The target is a bacterial YlxR family protein.

Target sequence: MLENYKKIERLCIVCRKKKSKGDLIRITRTPDGLVKIDLFKKLPGRGAYICSTIDCISKLKREDSLAYALKTKINREQFAEIKRELESLLERGDVKGESL

Starting minibinder: SYEEKMRMVKRLIYEIIMEQMEKGKPNPVKVVMLKMMLRGLSEADVRRLLRRVKRMEKRNPAAAVAVKVVRKVLKEKQ

Predicted structure:
């Protein structure tokens, strides 16, 4: 298999493995302090990266993983919302059950 | 630009097919990204992409995953 471009790698904040940036979800703290899922990786600010798998998303921790990586406090409600959004991405992207 | 969007759509289609081949399942985030970008294309261009991925499917059954996604978005535009 030939690759026509360089891949940029990042560490997943949960499993600590290097993955291509295209295989990771970016969670970004923007300059105005908002913490958002950055699907197209275009928002300015500090980023944290996580695998797009239930294994890593289910193990994501508020303080030791996400807040630490983003260098900001994340309250329990914000964290729950981020986690729901990550799970929603996996669900919306699942092509299982669609008939041809 | 529209041209950049089309290029990224084609790249996402390729990557989704390759991941289906290599891993048996595409990255679900890339599927969401593809759906979002297809919604920003004209119906005519989505029809052309559907024909393209159907041709790919004839040679590569893994392309069926891309056919599903493109067809679903096309139906939404109709």

However plausible they look, all structures and binding effects here are computed, not measured.

The first candidate is V32M. In the binder's second helix, V32 rests against the target's L89 and R92. V32M is predicted to be a large loss for binding. No reliable bound structure emerges, so the methionine's contacts are unknown, but its longer side chain may not fit a space suited to compact valine. The starting sequence remains the working design.

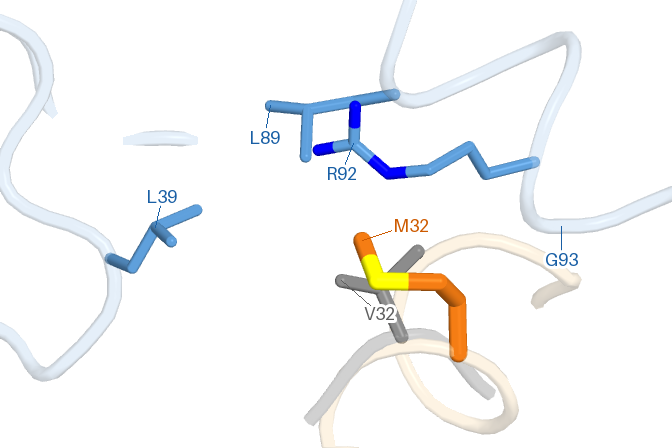
V32M beside target L39, L89, R92 and G93, with the old side chain in gray, the new one in orange and target residues in blue. Throughout, dashed lines are the polar contacts of just the one model drawn; the text goes by what most predictions agree on, which may be fewer bonds.

K30S changes a lysine in the same helix that forms a salt bridge with the target's D23. Scoring K30S suggests much poorer binding, and the complex cannot be modelled with confidence. Serine is short and uncharged, so losing the salt bridge is the likely cause. The mutation is dropped.

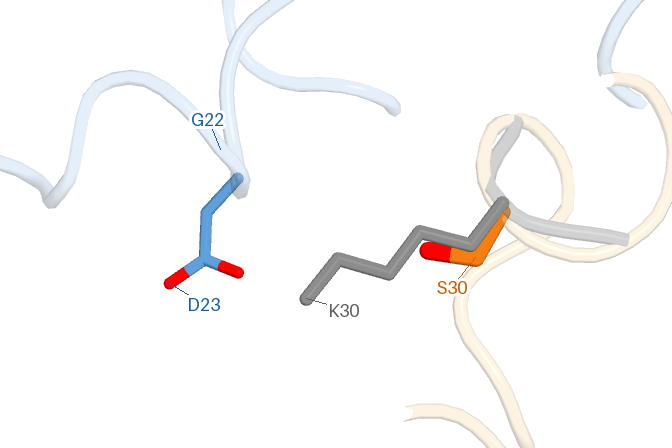
K30S laid onto the earlier design's pose, near target G22 and D23.

K30Y replaces that same partner of target D23 with an aromatic residue. Once K30Y is introduced, the binder is predicted to become a much weaker one, again without a dependable pose. Tyrosine has more reach than serine and can donate a hydrogen bond, yet it too lacks a positive charge, which seems to be what this site needs. K30 stays.

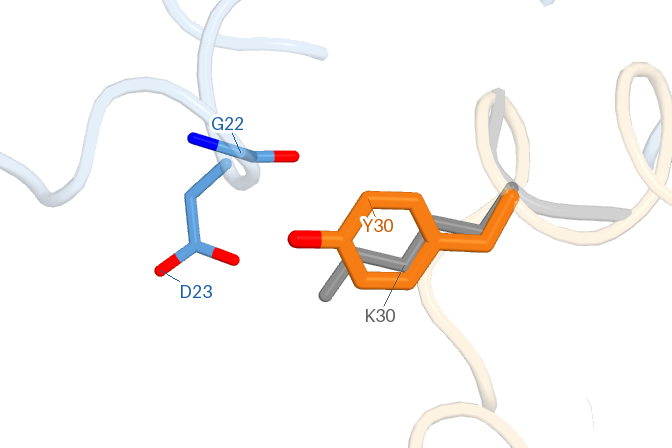
K30Y laid onto the earlier design's pose, near target G22 and D23.

E15V/E57D alters glutamates in the binder's first and third helices, neither in steady contact with the target. The pair is predicted to underperform the working design by a wide margin and is discarded. Its placement on the target is uncertain, and the contacts offer no explanation.

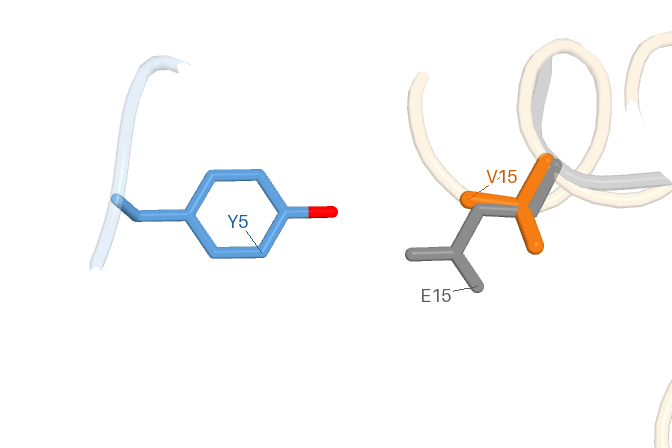
E15V laid onto the earlier design's pose, with target Y5.

K35Y/K72H replaces two binder lysines. K35, in the second helix, hydrogen-bonds to the backbone of target R92, while K72, in the fourth, forms a salt bridge with target E98. The combination is a large predicted loss for binding and yields no trustworthy complex. Either ring might fail to reproduce a contact made by a long, flexible lysine, but their effects cannot be separated. Both lysines are kept.

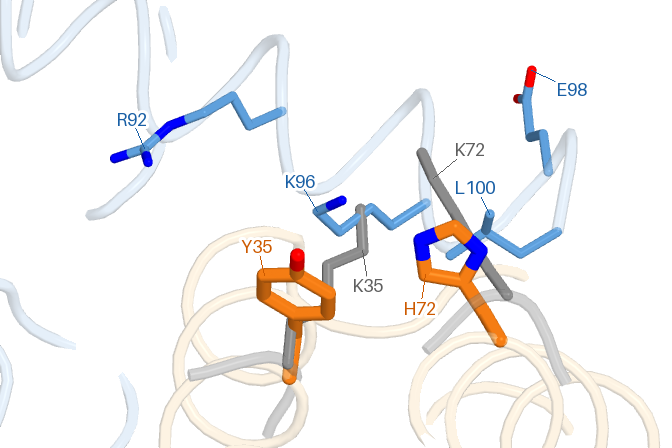
K35Y/K72H with target R92, K96, E98 and L100.

N27R falls in the loop leading into the binder's second helix, where N27 hydrogen-bonds to target S52. Scoring N27R suggests poorer binding. Binder V29 gains a contact with S52, but the arginine loses the hydrogen bond and sits near the target's K19. Repulsion between these positive charges probably adds to the cost, and the mutation is set aside.

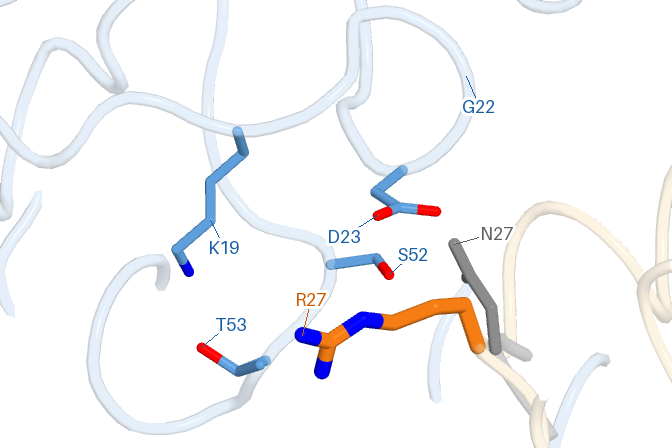
N27R among target K19, G22, D23, S52 and T53.

M33Q changes a second-helix methionine that lies against the target's L39 and F40. With M33Q in place, the binder is predicted to become a tighter one. Glutamine preserves that packing and adds a hydrogen bond to the L39 backbone, while binder N27 gains one to the backbone of target D23. Similar in length to methionine, glutamine can plausibly cover the same surface while offering a polar tip, though the gain need not come from that tip. M33Q joins the working design.

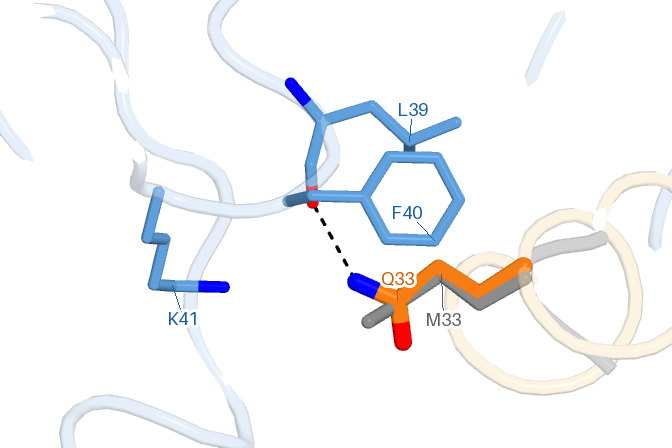
M33Q beside target L39, F40 and K41.

P28V/Q33V changes that glutamine, with its contacts to target L39 and F40, along with P28, which sits at the start of the second helix against target L90 and G93. The candidate is predicted to fall far short of the working design, and no convincing pose is found. Valine may be too short at 33, or the helix may need proline's rigidity at 28. Neither mutation is retained.

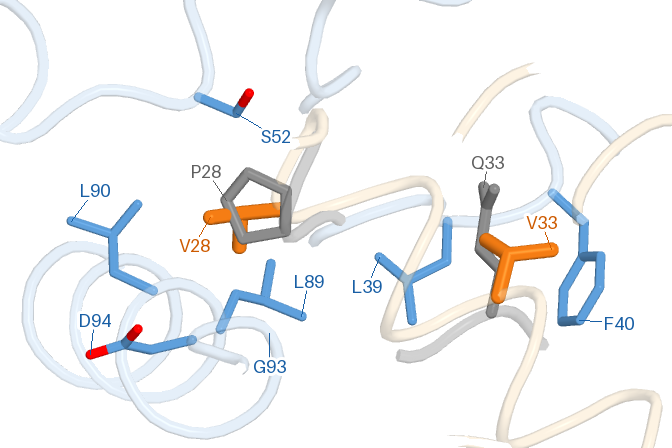
P28V/Q33V with target L39, F40, S52, L89, L90, G93 and D94.

E15S/K35H changes binder E15, which now just grazes target N4, and K35, the hydrogen-bond donor to the backbone of target R92. This pair is expected to be a large loss for binding, with no well-defined complex, and is dropped. Histidine may not reach as far as lysine, but E15S could equally be responsible.

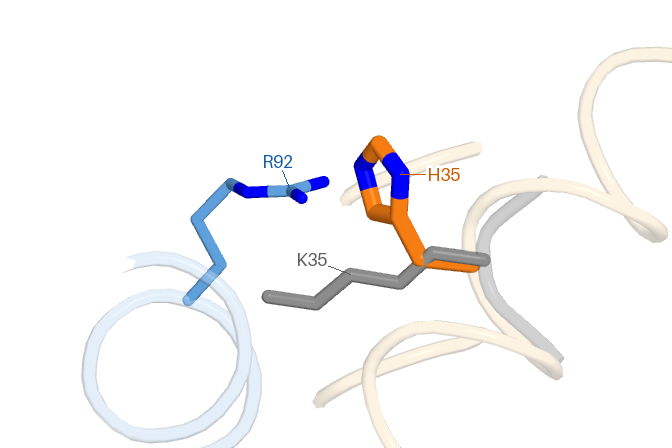
K35H laid onto the earlier design's pose, beside target R92.

In P26E/V31I, the binder's loop residue P26 only brushes target V95, whereas V31, in the second helix, nestles against target G93 and V95. Scoring the pair suggests much poorer binding, and the binder's position is left in doubt. Removing proline may loosen the loop, or isoleucine's extra carbon may crowd a close fit. The working design is unchanged.

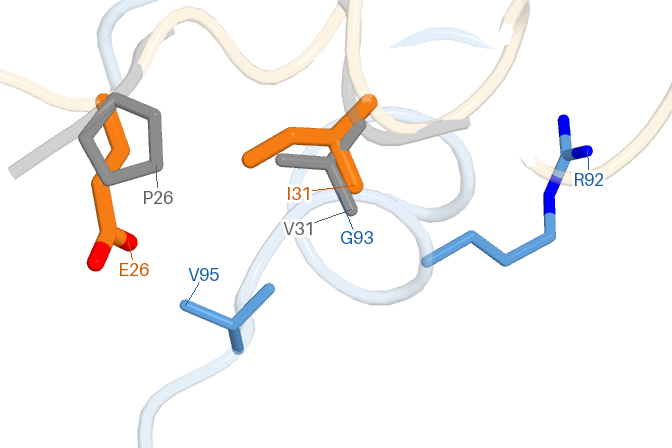
P26E/V31I near target R92, G93 and V95.

E15I changes only the first-helix glutamate that skims target N4. Once it is introduced, the binder is modelled as a far weaker one with no reliable pose, so E15 stays. Such a faint contact does not explain the result. It does show that changing position 15 can be enough on its own, a reason not to blame E57D or K35H for the earlier losses.

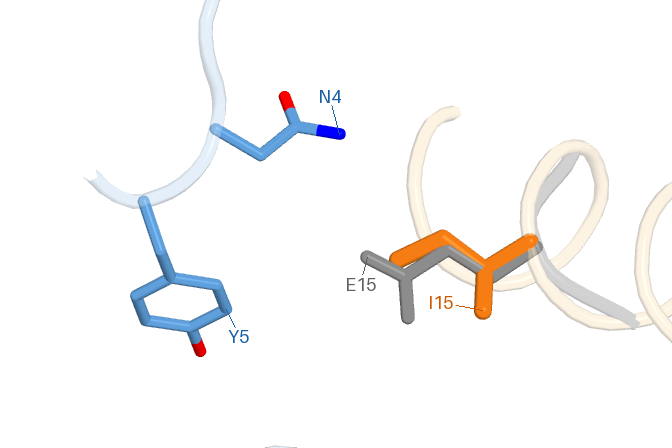
E15I laid onto the earlier design's pose, near target N4 and Y5.

E19Y/P28G replaces binder E19, a first-helix residue close to the like-charged target D23, and P28, which contacts target L90 and G93. The candidate is predicted to underperform the working design. Y19 packs against D23, but G28 keeps only a faint touch on G93, and the pose shifts. Binder N27 gives up its hydrogen bonds to target S52 and the D23 backbone for a different one to D23, and binder V29 leaves target I25. Binder V32 and R71 pick up target L39 and L100, respectively. Lost proline packing may outweigh any relief of repulsion, though neither mutation is tested alone. Both are dropped.

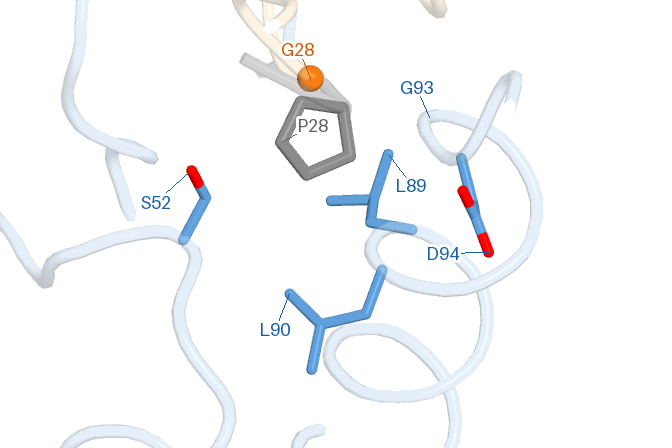
P28G with target S52, L89, L90, G93 and D94.

N27W/R71H changes the binder's loop asparagine, hydrogen-bonded to target S52 and the D23 backbone, and a fourth-helix arginine with no steady target contact. The pair is a large predicted gain for binding. W27 hydrogen-bonds to target D23 and lies against both D23 and T53. Next to it, P28 now packs against target S52, and V29 gains a backbone hydrogen bond to S52 and a contact with target L89. H71 makes no steady contact. Tryptophan offers a broad surface and a hydrogen-bond donor without arginine's charge, making it the likelier contributor, although it is not tested separately. Both mutations join M33Q in the working design.

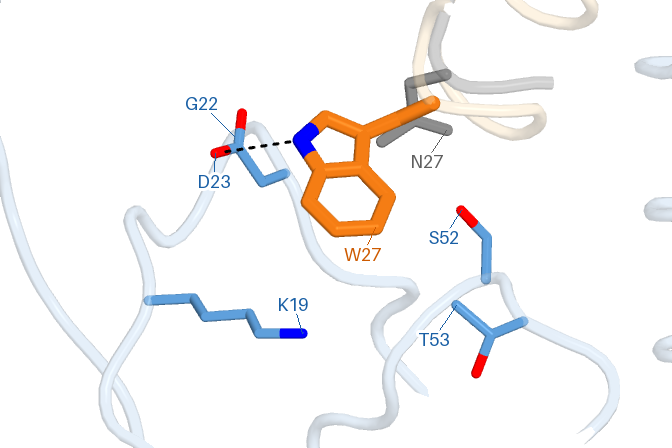
N27W among target K19, G22, D23, S52 and T53.

M18R/M36E replaces two binder methionines: M18, in the first helix, has no lasting target contact, and M36, in the second, rests on target L39 and F40. Scoring the pair suggests better binding. R18 likewise makes no steady contact, and E36 packs against the same residues as before, presumably through the nonpolar part of its side chain. These contacts do not account for the gain or assign it to either mutation. Both are carried forward.

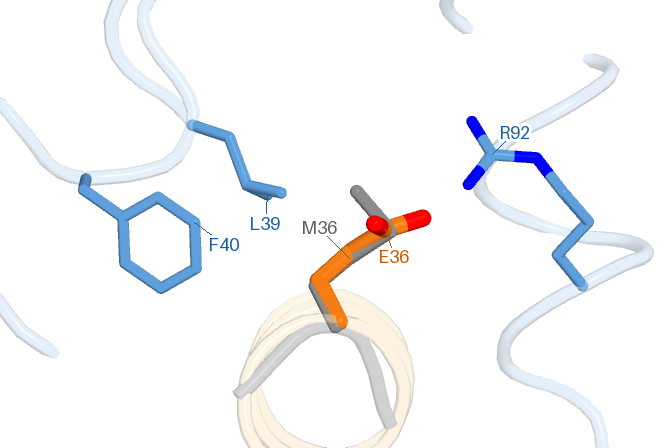
M36E near target L39, F40 and R92.

K72A shortens a fourth-helix lysine that by now only grazes target E98. Once K72A is introduced, the binder is predicted to be neither tighter nor weaker. Alanine also grazes E98, and binder R18 comes near the like-charged target K7. With the original salt bridge already absent, there is probably little to lose here. The working design keeps K72.

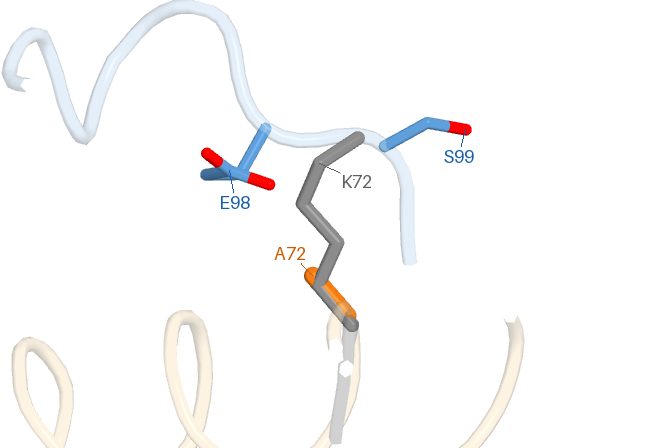
K72A near target E98 and S99.

Q33M restores methionine where the binder's glutamine packs against target L39 and F40 and hydrogen-bonds to the L39 backbone. It is predicted to roughly match the working design. The packing survives and the hydrogen bond goes, which suggests that the bond is dispensable in this background, despite the earlier gain from M33Q. Q33 is retained.

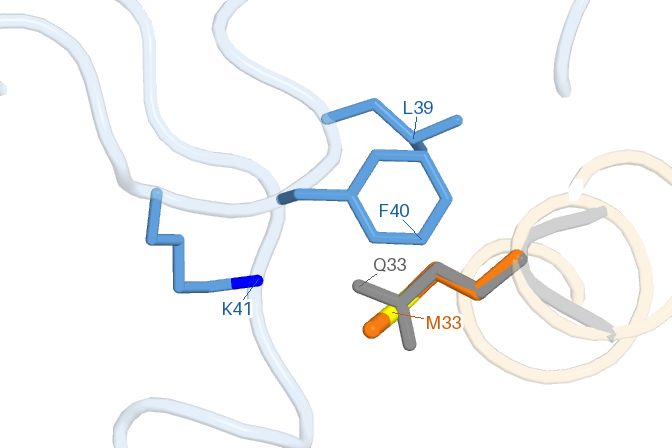
Q33M beside target L39, F40 and K41.

K30D/V31Y changes neighbors in the binder's second helix. K30 lies against target G22 and pairs with D23, while V31 contacts target G93 and V95. The combination is a large predicted loss for binding, and no credible complex results. Aspartate would bring a negative charge toward D23, in keeping with the other losses on removing K30, but bulky tyrosine could also clash. The candidate is discarded.

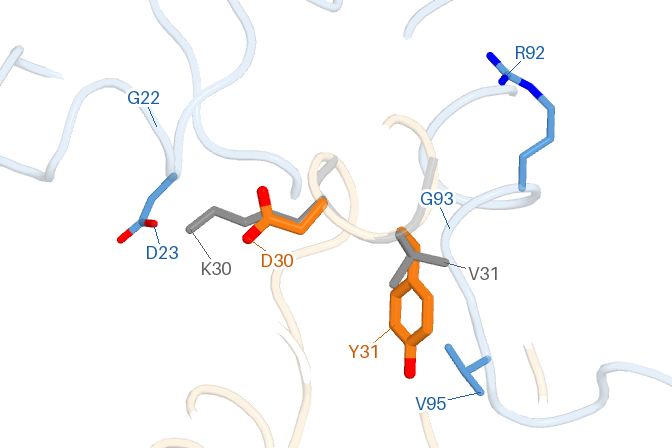
K30D/V31Y laid onto the earlier design's pose, with target G22, D23, R92, G93 and V95.

H71L changes a fourth-helix histidine that lightly touches target L100. Scoring H71L suggests essentially unchanged binding. Leucine does pack against L100, but this contact near the end of the target chain is probably too peripheral to matter. H71 stays.

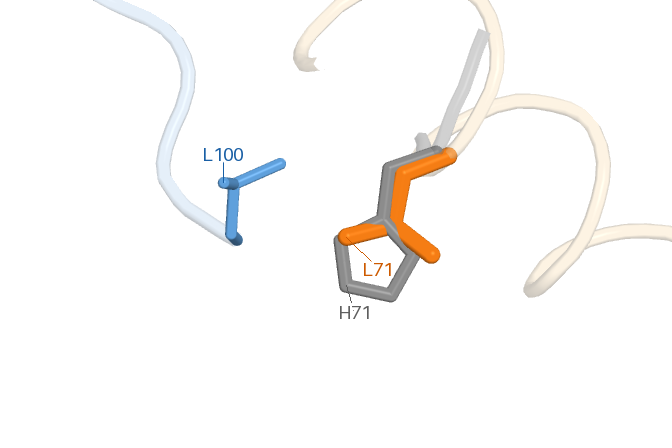
H71L beside target L100.

The best design overall carries M18R/N27W/M33Q/M36E/R71H. It has a confidently modelled interface and is predicted to bind far better than the starting minibinder.

Final sequence: SYEEKMRMVKRLIYEIIREQMEKGKPWPVKVVQLKEMLRGLSEADVRRLLRRVKRMEKRNPAAAVAVKVVHKVLKEKQ

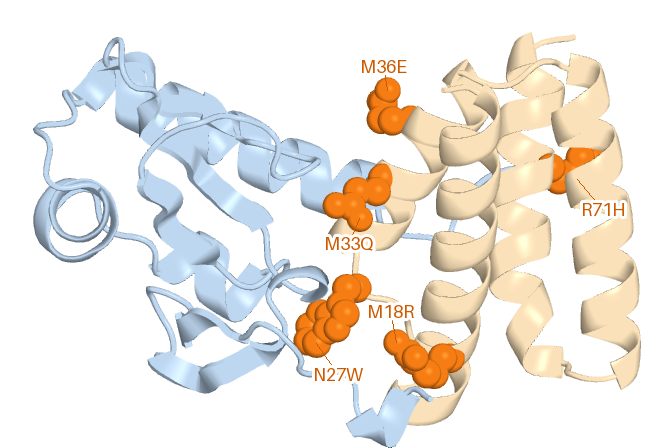
The whole final complex, with the target in pale blue, the binder in pale orange and the side chains that differ from the start as orange spheres.

For this target, the predictions favor an interface carried by the binder's second helix and the loop before it. At binder position 27, they favor a large, neutral hydrogen-bond donor such as tryptophan against target D23 and T53, though the evidence comes from a paired mutation. At 30, they favor lysine's positive charge opposite target D23. The best design keeps compact nonpolar residues at 28, 29, 31 and 32, as proline and valines against target I25, S52 and the stretch from L89 to V95. Target L39 and F40 accept long side chains that need not be wholly hydrophobic: glutamine or methionine at 33, glutamate or methionine at 36, and methionine at 37. K35, which reaches the backbone of target R92, is prudent to keep. In the fourth helix, V65 and K68 add packing against the target's tail, while 71 and 72 tolerate some change.

The predictions argue against extra bulk at binder position 32, loss of the positive charge at 30, and arginine at 27 near target K19. They also caution against replacing E15, for reasons the contacts do not reveal, and more tentatively against altering P28 or V31, which are changed only alongside other residues.